The target was an immunity protein from Pseudomonas.

Target sequence: MSNINDIVNSESPRDVVLFIVRNKSISYPMLDRLYNRNGWVNIGNNLELLKLVHNMRLEGLIDNSDGGIKKGPNWKEPAFMAENKYTLE

Starting nanobody, numbered sequentially along the chain: DVQLVESGGGLVQAGGSLRLSCAASGFTSRDYIDTWGRQAPGKGREWVSGILSSAGITAYASSVKGRFTISRDNAKNTLYLQMNNLKPEDTALYYCARVDSDSGNKEYWGQGTQVTVSS

The two are predicted to dock like this:
Amino acid sequence: MSNINDIVNSESPRDVVLFIVRNKSISYPMLDRLYNRNGWVNIGNNLELLKLVHNMRLEGLIDNSDGGIKKGPNWKEPAFMAENKYTLE
Amino acid sequence: DVQLVESGGGLVQAGGSLRLSCAASGFTSRDYIDTWGRQAPGKGREWVSGILSSAGITAYASSVKGRFTISRDNAKNTLYLQMNNLKPEDTALYYCARVDSDSGNKEYWGQGTQVTVSS
Repeated sequence: MSNINDIVNSESPRDVVLFIVRNKSISYPMLDRLYNRNGWVNIGNNLELLKLVHNMRLEGLIDNSDGGIKKGPNWKEPAFMAENKYTLE
Repeated sequence: DVQLVESGGGLVQAGGSLRLSCAASGFTSRDYIDTWGRQAPGKGREWVSGILSSAGITAYASSVKGRFTISRDNAKNTLYLQMNNLKPEDTALYYCARVDSDSGNKEYWGQGTQVTVSS
């Protein structure tokens, strides 16, 4: 089973968020912690992550109306899932 | 014209508190990110905190987490930064900024308010 940290380090932050919310919600502090422990790879810092979440909500890819981040009405499966790049459960 | 105006800076002893305000006027967008940044003498600009307009999601730089609180009063279109347990290393020019999604994420800046923390 592939580790979420492997996915964080290999995929765009946008695709990581899409993957995480496919069947659950995540809080912003948890998403912050995930990127912090991986050295802010591919995103730079927390401000850029905040901007990403904001923009993904505007596109409808995620929904944050309940205080958490979850699948939005325009959610799309990230390409790496269709490619079977990782062992997912 | 759009405008961001900071206030509430001053001189305070270490361990003390200050509350900064940033009054926004002339903006029509409802989707934006409000931020606080700071610049200490001889140092580069440092991001401090941000808040999303839509959901109240907040973020903080690690150096201020647990001591500073960002908030908004939407009726007054005013951004706040409550700064507690201030340290000499918090001494800086503090400025607010808005990233406006309706203008392609254009950034607007205030002129700043000075915070000086004495030991």

All structures and outcomes here were computed, and none was measured in an experiment.

The first variant, G50P, replaced a CDR2 glycine that only grazed target Leu50. Its predicted grip on the target was looser than that of the starting design, which remained the incumbent. No reliable binding pose emerged, perhaps because proline constrained the backbone or needed more room than was available.

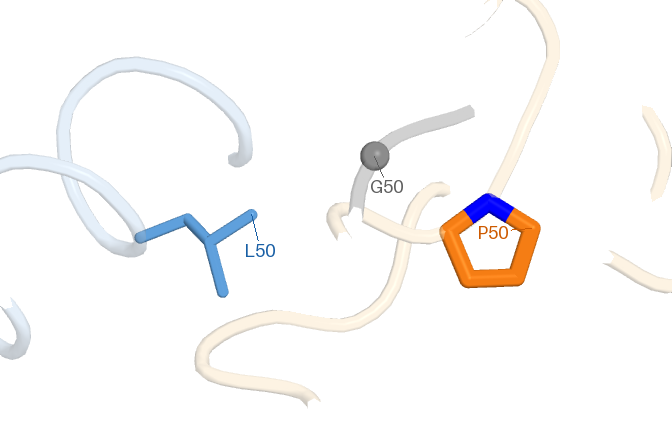
G50P is overlaid on the earlier pose beside target Leu50, with the old residue in gray, the new in orange and the target in blue. These views use one predicted model apiece and draw its polar contacts as dashes; the discussion ignores those that don't recur across predictions.

A59F enlarged a CDR2 alanine that rested against target Tyr28 and Leu50. The mutation appeared to impair predicted binding. The complex could not be modelled with confidence, and a phenyl ring was probably too large for a space that suited a methyl group.

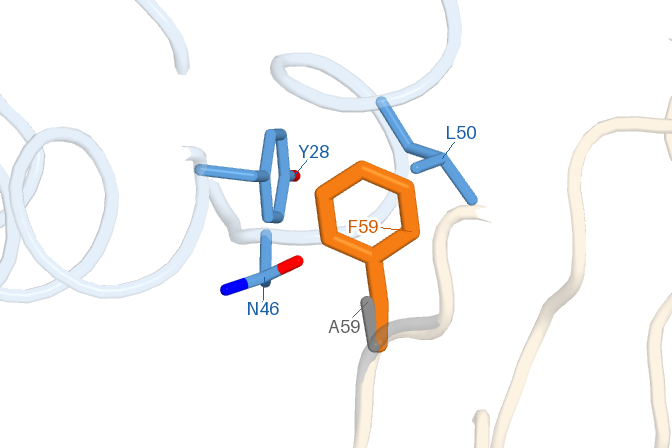
A59F is overlaid on the earlier pose with target Tyr28, Asn46 and Leu50.

Y32Q exchanged a CDR1 tyrosine, in marginal contact with target His54, for glutamine. The computed outcome for target engagement was a loss. The variant had no dependable pose. So faint a contact hardly explained this, although the ring may have supported the binder's own loop.

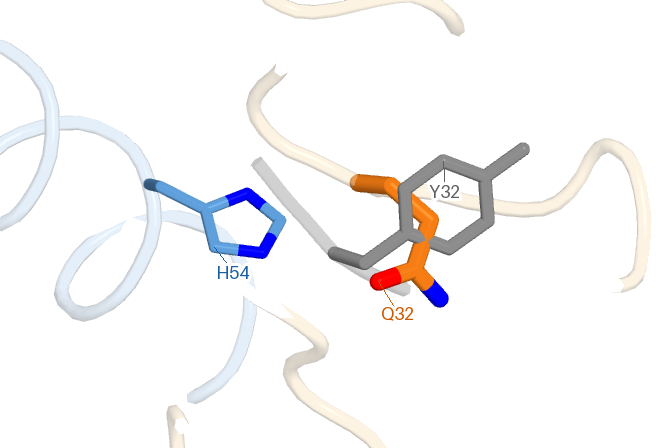
Y32Q is shown beside target His54.

S101G removed the CDR3 side chain that hydrogen-bonded to target His54. The modelled grip was looser than the incumbent's. The binder's placement became uncertain, plausibly because glycine both lacked the hydroxyl and made the loop more flexible.

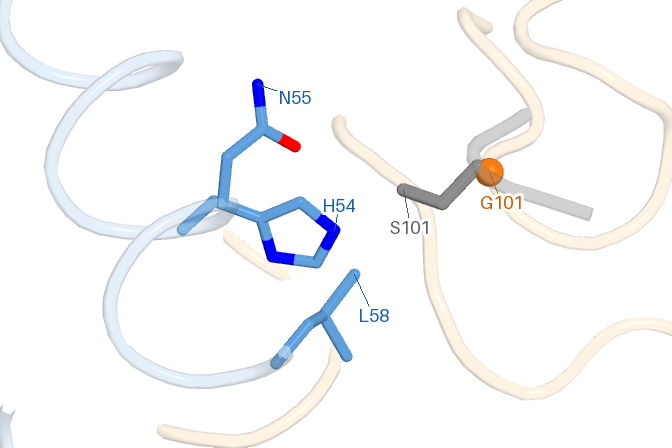
S101G is overlaid on the earlier pose with target His54, Asn55 and Leu58.

I57F put an aromatic ring in place of a CDR2 isoleucine that lay against target Tyr28 and Asn64. It appeared to improve predicted binding, and the variant became the incumbent. Phe57 kept both contacts and added target Val53, Gly67, Gly68 and Ile69, while binder Ala59 gained contact with target Asn46. The broad ring probably covered more of the surface between helix and loop, where glycines leave the backbone accessible.

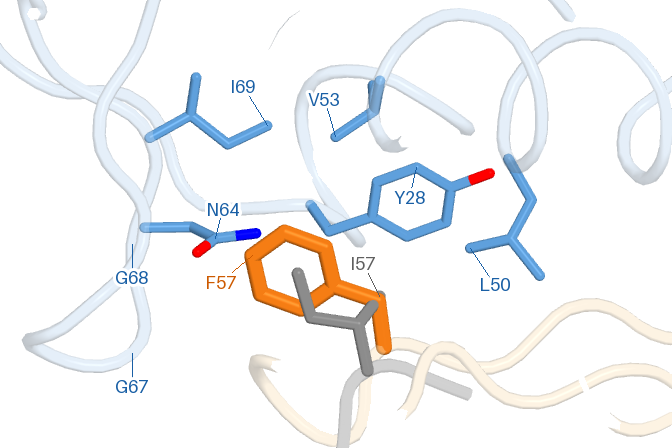
I57F is shown among target Tyr28, Val53, Asn64, Gly67, Gly68 and Ile69.

With Phe57 carried forward, L52Y altered a CDR2 leucine that touched target Leu50 and His54. The predicted outcome for engagement was a large loss. No convincing pose was found, suggesting that the long, rigid tyrosine did not fit against this helix.

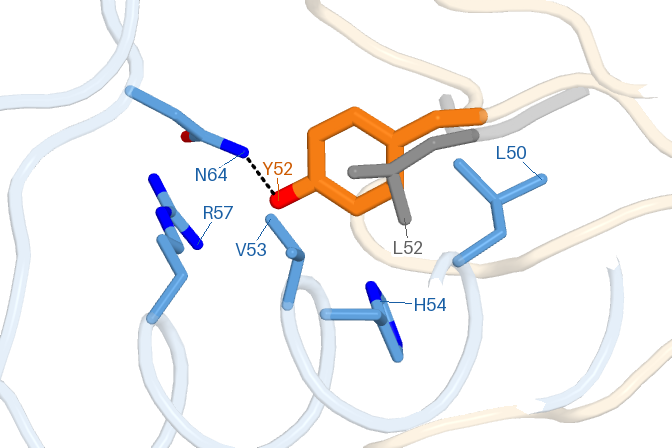
L52Y is shown with target Leu50, Val53, His54, Arg57 and Asn64.

T58Y replaced a CDR2 threonine that just brushed target Tyr28. The variant's computed grip was looser than before. Tyr58 made no closer contact, binder Ser101 picked up target Leu58, and the salt bridge from framework Lys65 to target Asp32 disappeared. That indirect loss may have been the cost.

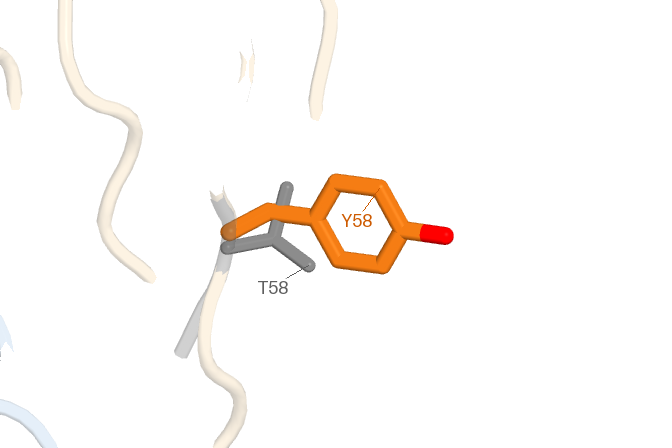
T58Y is shown with no target residue near enough to be drawn.

F57N put a small amide in place of the binder ring that spanned target Tyr28, Val53, Asn64 and Gly67 to Ile69. This appeared to impair modelled binding. The variant could not be placed reliably, and asparagine presumably covered too little of that patch.

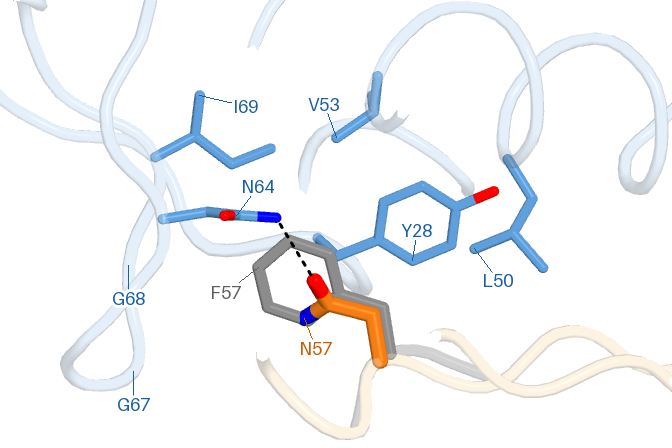
F57N is shown among target Tyr28, Val53, Asn64 and Gly67 to Ile69.

F57L substituted leucine for the same ring on the same patch. For predicted engagement, the outcome was a large loss. Again there was no trustworthy pose. Since leucine fared even worse than asparagine, the ring's shape seemed to matter more than hydrophobicity alone.

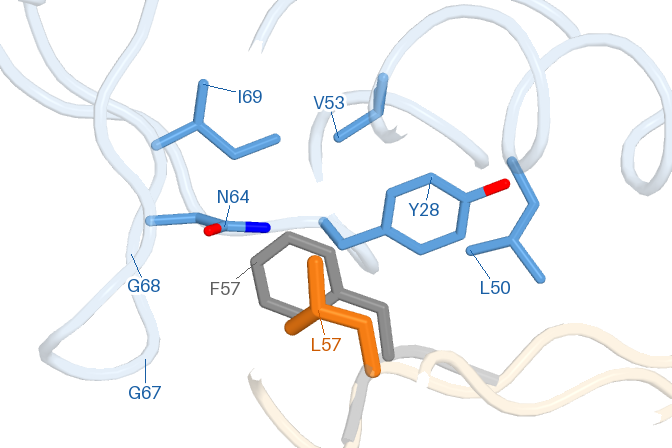
F57L is shown among target Tyr28, Val53, Asn64 and Gly67 to Ile69.

I33G removed a CDR1 side chain that leaned on target Lys51 and His54. The expected grip was far looser than the incumbent's. No clear binding mode remained, probably because glycine left a gap against the helix and gave the binder's backbone more freedom.

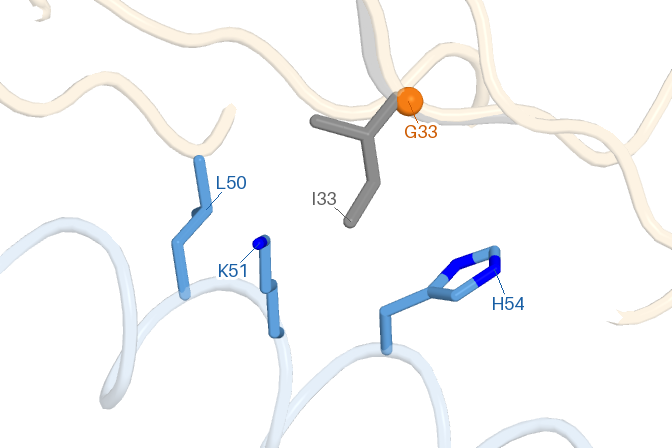
I33G is overlaid on the earlier pose with target Leu50, Lys51 and His54.

Y32F took only the hydroxyl from the binder tyrosine that skimmed target His54. It appeared to have essentially no effect on predicted binding, and the incumbent kept Tyr32. Phe32 touched His54 just as lightly. Set beside Y32Q, this suggested that the ring mattered and the hydroxyl was dispensable.

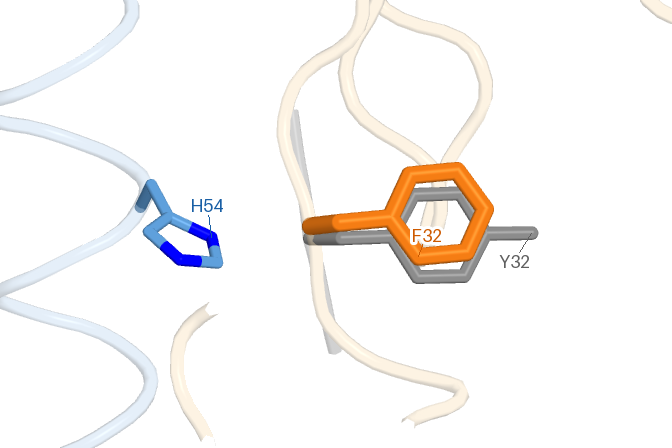
Y32F is shown beside target His54.

G50L added a branched side chain where binder Gly50 scarcely reached target Leu50. The modelled outcome for engagement was a large loss. As with proline, no credible pose resulted, which pointed to a site with little room for a side chain.

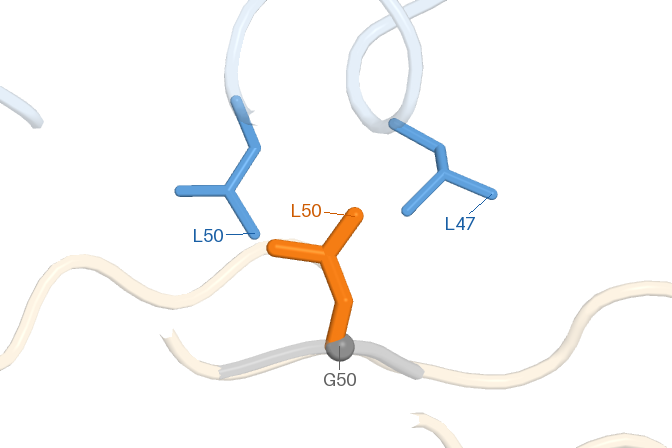
G50L is overlaid on the earlier pose with target Leu47 and Leu50.

L52E introduced a carboxylate where the binder's leucine met target Leu50 and His54. The predicted grip was tighter than before, and Glu52 joined Phe57 in the incumbent. Glu52 still lay against Leu50 but no longer against His54, so the contacts did not explain the gain. A flexible acid may have fitted where tyrosine could not, while complementing the positive charge of nearby target Arg57.

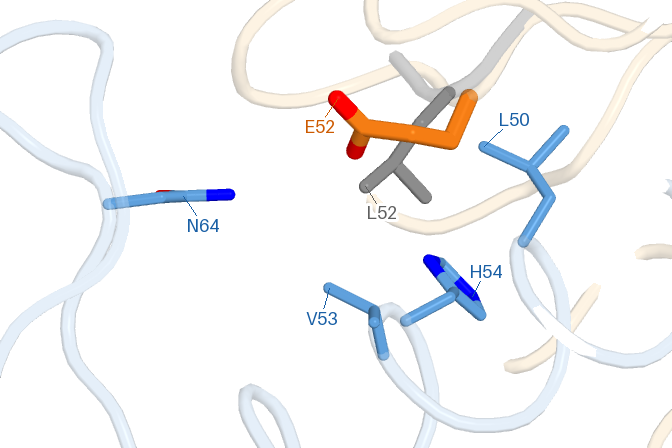
L52E is shown with target Leu50, Val53, His54 and Asn64.

On this background, F57K exchanged the binder ring covering target Tyr28, Val53 and the adjoining loop for lysine. It appeared to impair computed binding severely. The pose was left undetermined, and a slender, charged chain was probably a poor substitute for a flat aromatic face.

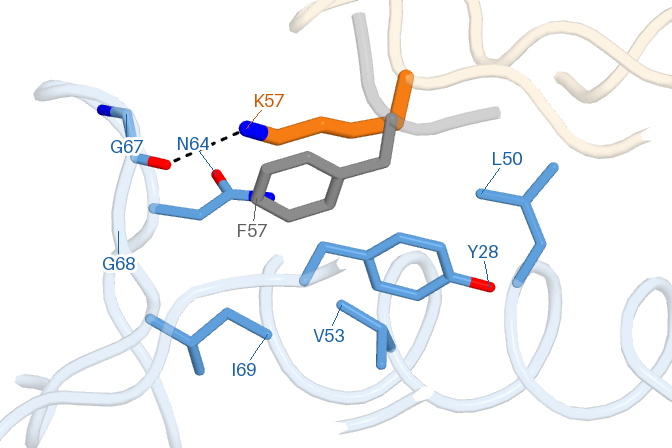
F57K is shown among target Tyr28, Val53, Asn64 and Gly67 to Ile69.

D31M replaced a CDR1 aspartate that formed a salt bridge with target Arg57 and touched target Leu58. The outcome for engagement was a large predicted loss. Met31 kept the Leu58 contact but lost the bridge, and binder Ser54 stopped packing against Arg57. A new hydrogen bond from binder Glu52 to target His54 and a contact from binder Ser101 to Leu58 evidently did not compensate. Arg57 seemed to need a polar partner here.

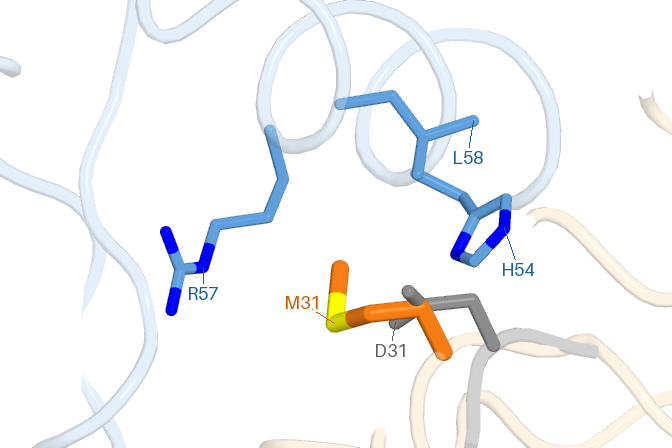
D31M is shown with target His54, Arg57 and Leu58.

A59Q lengthened the binder alanine that now sat against target Asn46 and Leu50. The variant's modelled grip was much looser than before. It yielded no reliable complex. With both an aromatic and a polar replacement disfavored, size was the likeliest constraint.

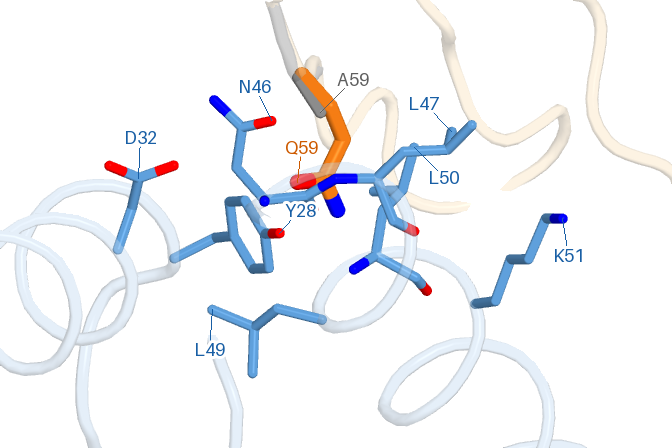
A59Q is overlaid on the earlier pose amid target residues including Tyr28, Asn46 and Leu50.

D31N converted the binder aspartate contacting target Arg57 and Leu58 into its neutral amide. The mutation appeared to improve predicted binding and was carried into the incumbent. Asn31 hydrogen-bonded to Arg57 and stayed against Leu58. Together with D31M, this implied that a polar contact mattered more than a negative charge, though the contacts did not reveal why the amide surpassed the acid.

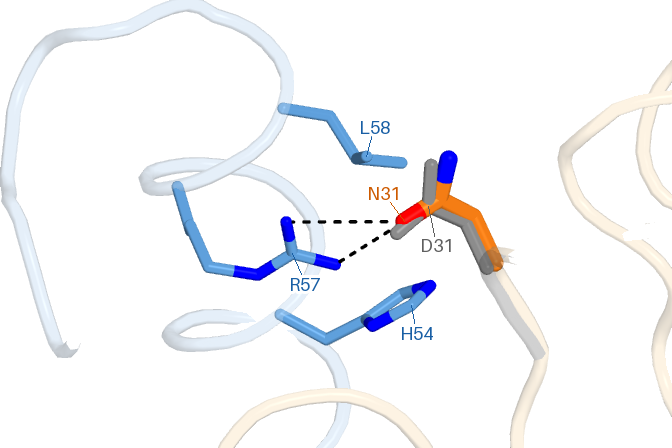
D31N is shown with target His54, Arg57 and Leu58.

The best design overall was D31N/L52E/I57F, which was predicted to bind far better than the starting nanobody.

Its sequence was: DVQLVESGGGLVQAGGSLRLSCAASGFTSRNYIDTWGRQAPGKGREWVSGIESSAGFTAYASSVKGRFTISRDNAKNTLYLQMNNLKPEDTALYYCARVDSDSGNKEYWGQGTQVTVSS

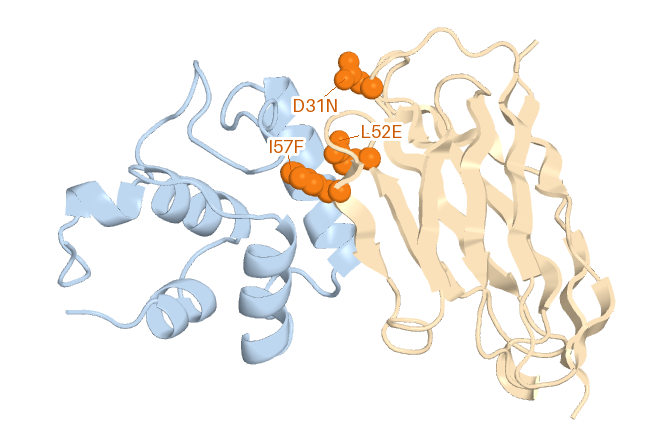
The whole final complex is shown with the target in pale blue, the binder in pale orange and the side chains that differ from the start as orange spheres.

In this confidently modelled complex, the binder covered the target helix running through Leu50, His54 and Arg57, along with the neighboring loops. The predictions favored an aromatic ring at binder position 57, spread over target Tyr28, Val53, Asn64 and Gly67 to Ile69. Along the helix, they preferred asparagine at binder position 31 to hydrogen-bond with Arg57, glutamate at 52 against Leu50, isoleucine at 33 against Leu50, Lys51 and His54, and serine at 101 to hydrogen-bond with His54. Either tyrosine or phenylalanine served at binder position 32.

Other contacts in the final model came from binder residues that were never varied. Ser54 and Ala55 met target Asn64, with Ser54 also against target Arg57. In the framework, Trp47 covered target Asn45 to Leu47, Tyr60 made a backbone hydrogen bond to target Asn46, and Lys65 formed a salt bridge with target Asp32.

The predictions also favored keeping binder Gly50 and Ala59 small. They argued against tyrosine at binder position 52 or 58, glycine at 33 or 101, giving up the ring at 32 or 57, and a nonpolar side chain at 31 facing target Arg57.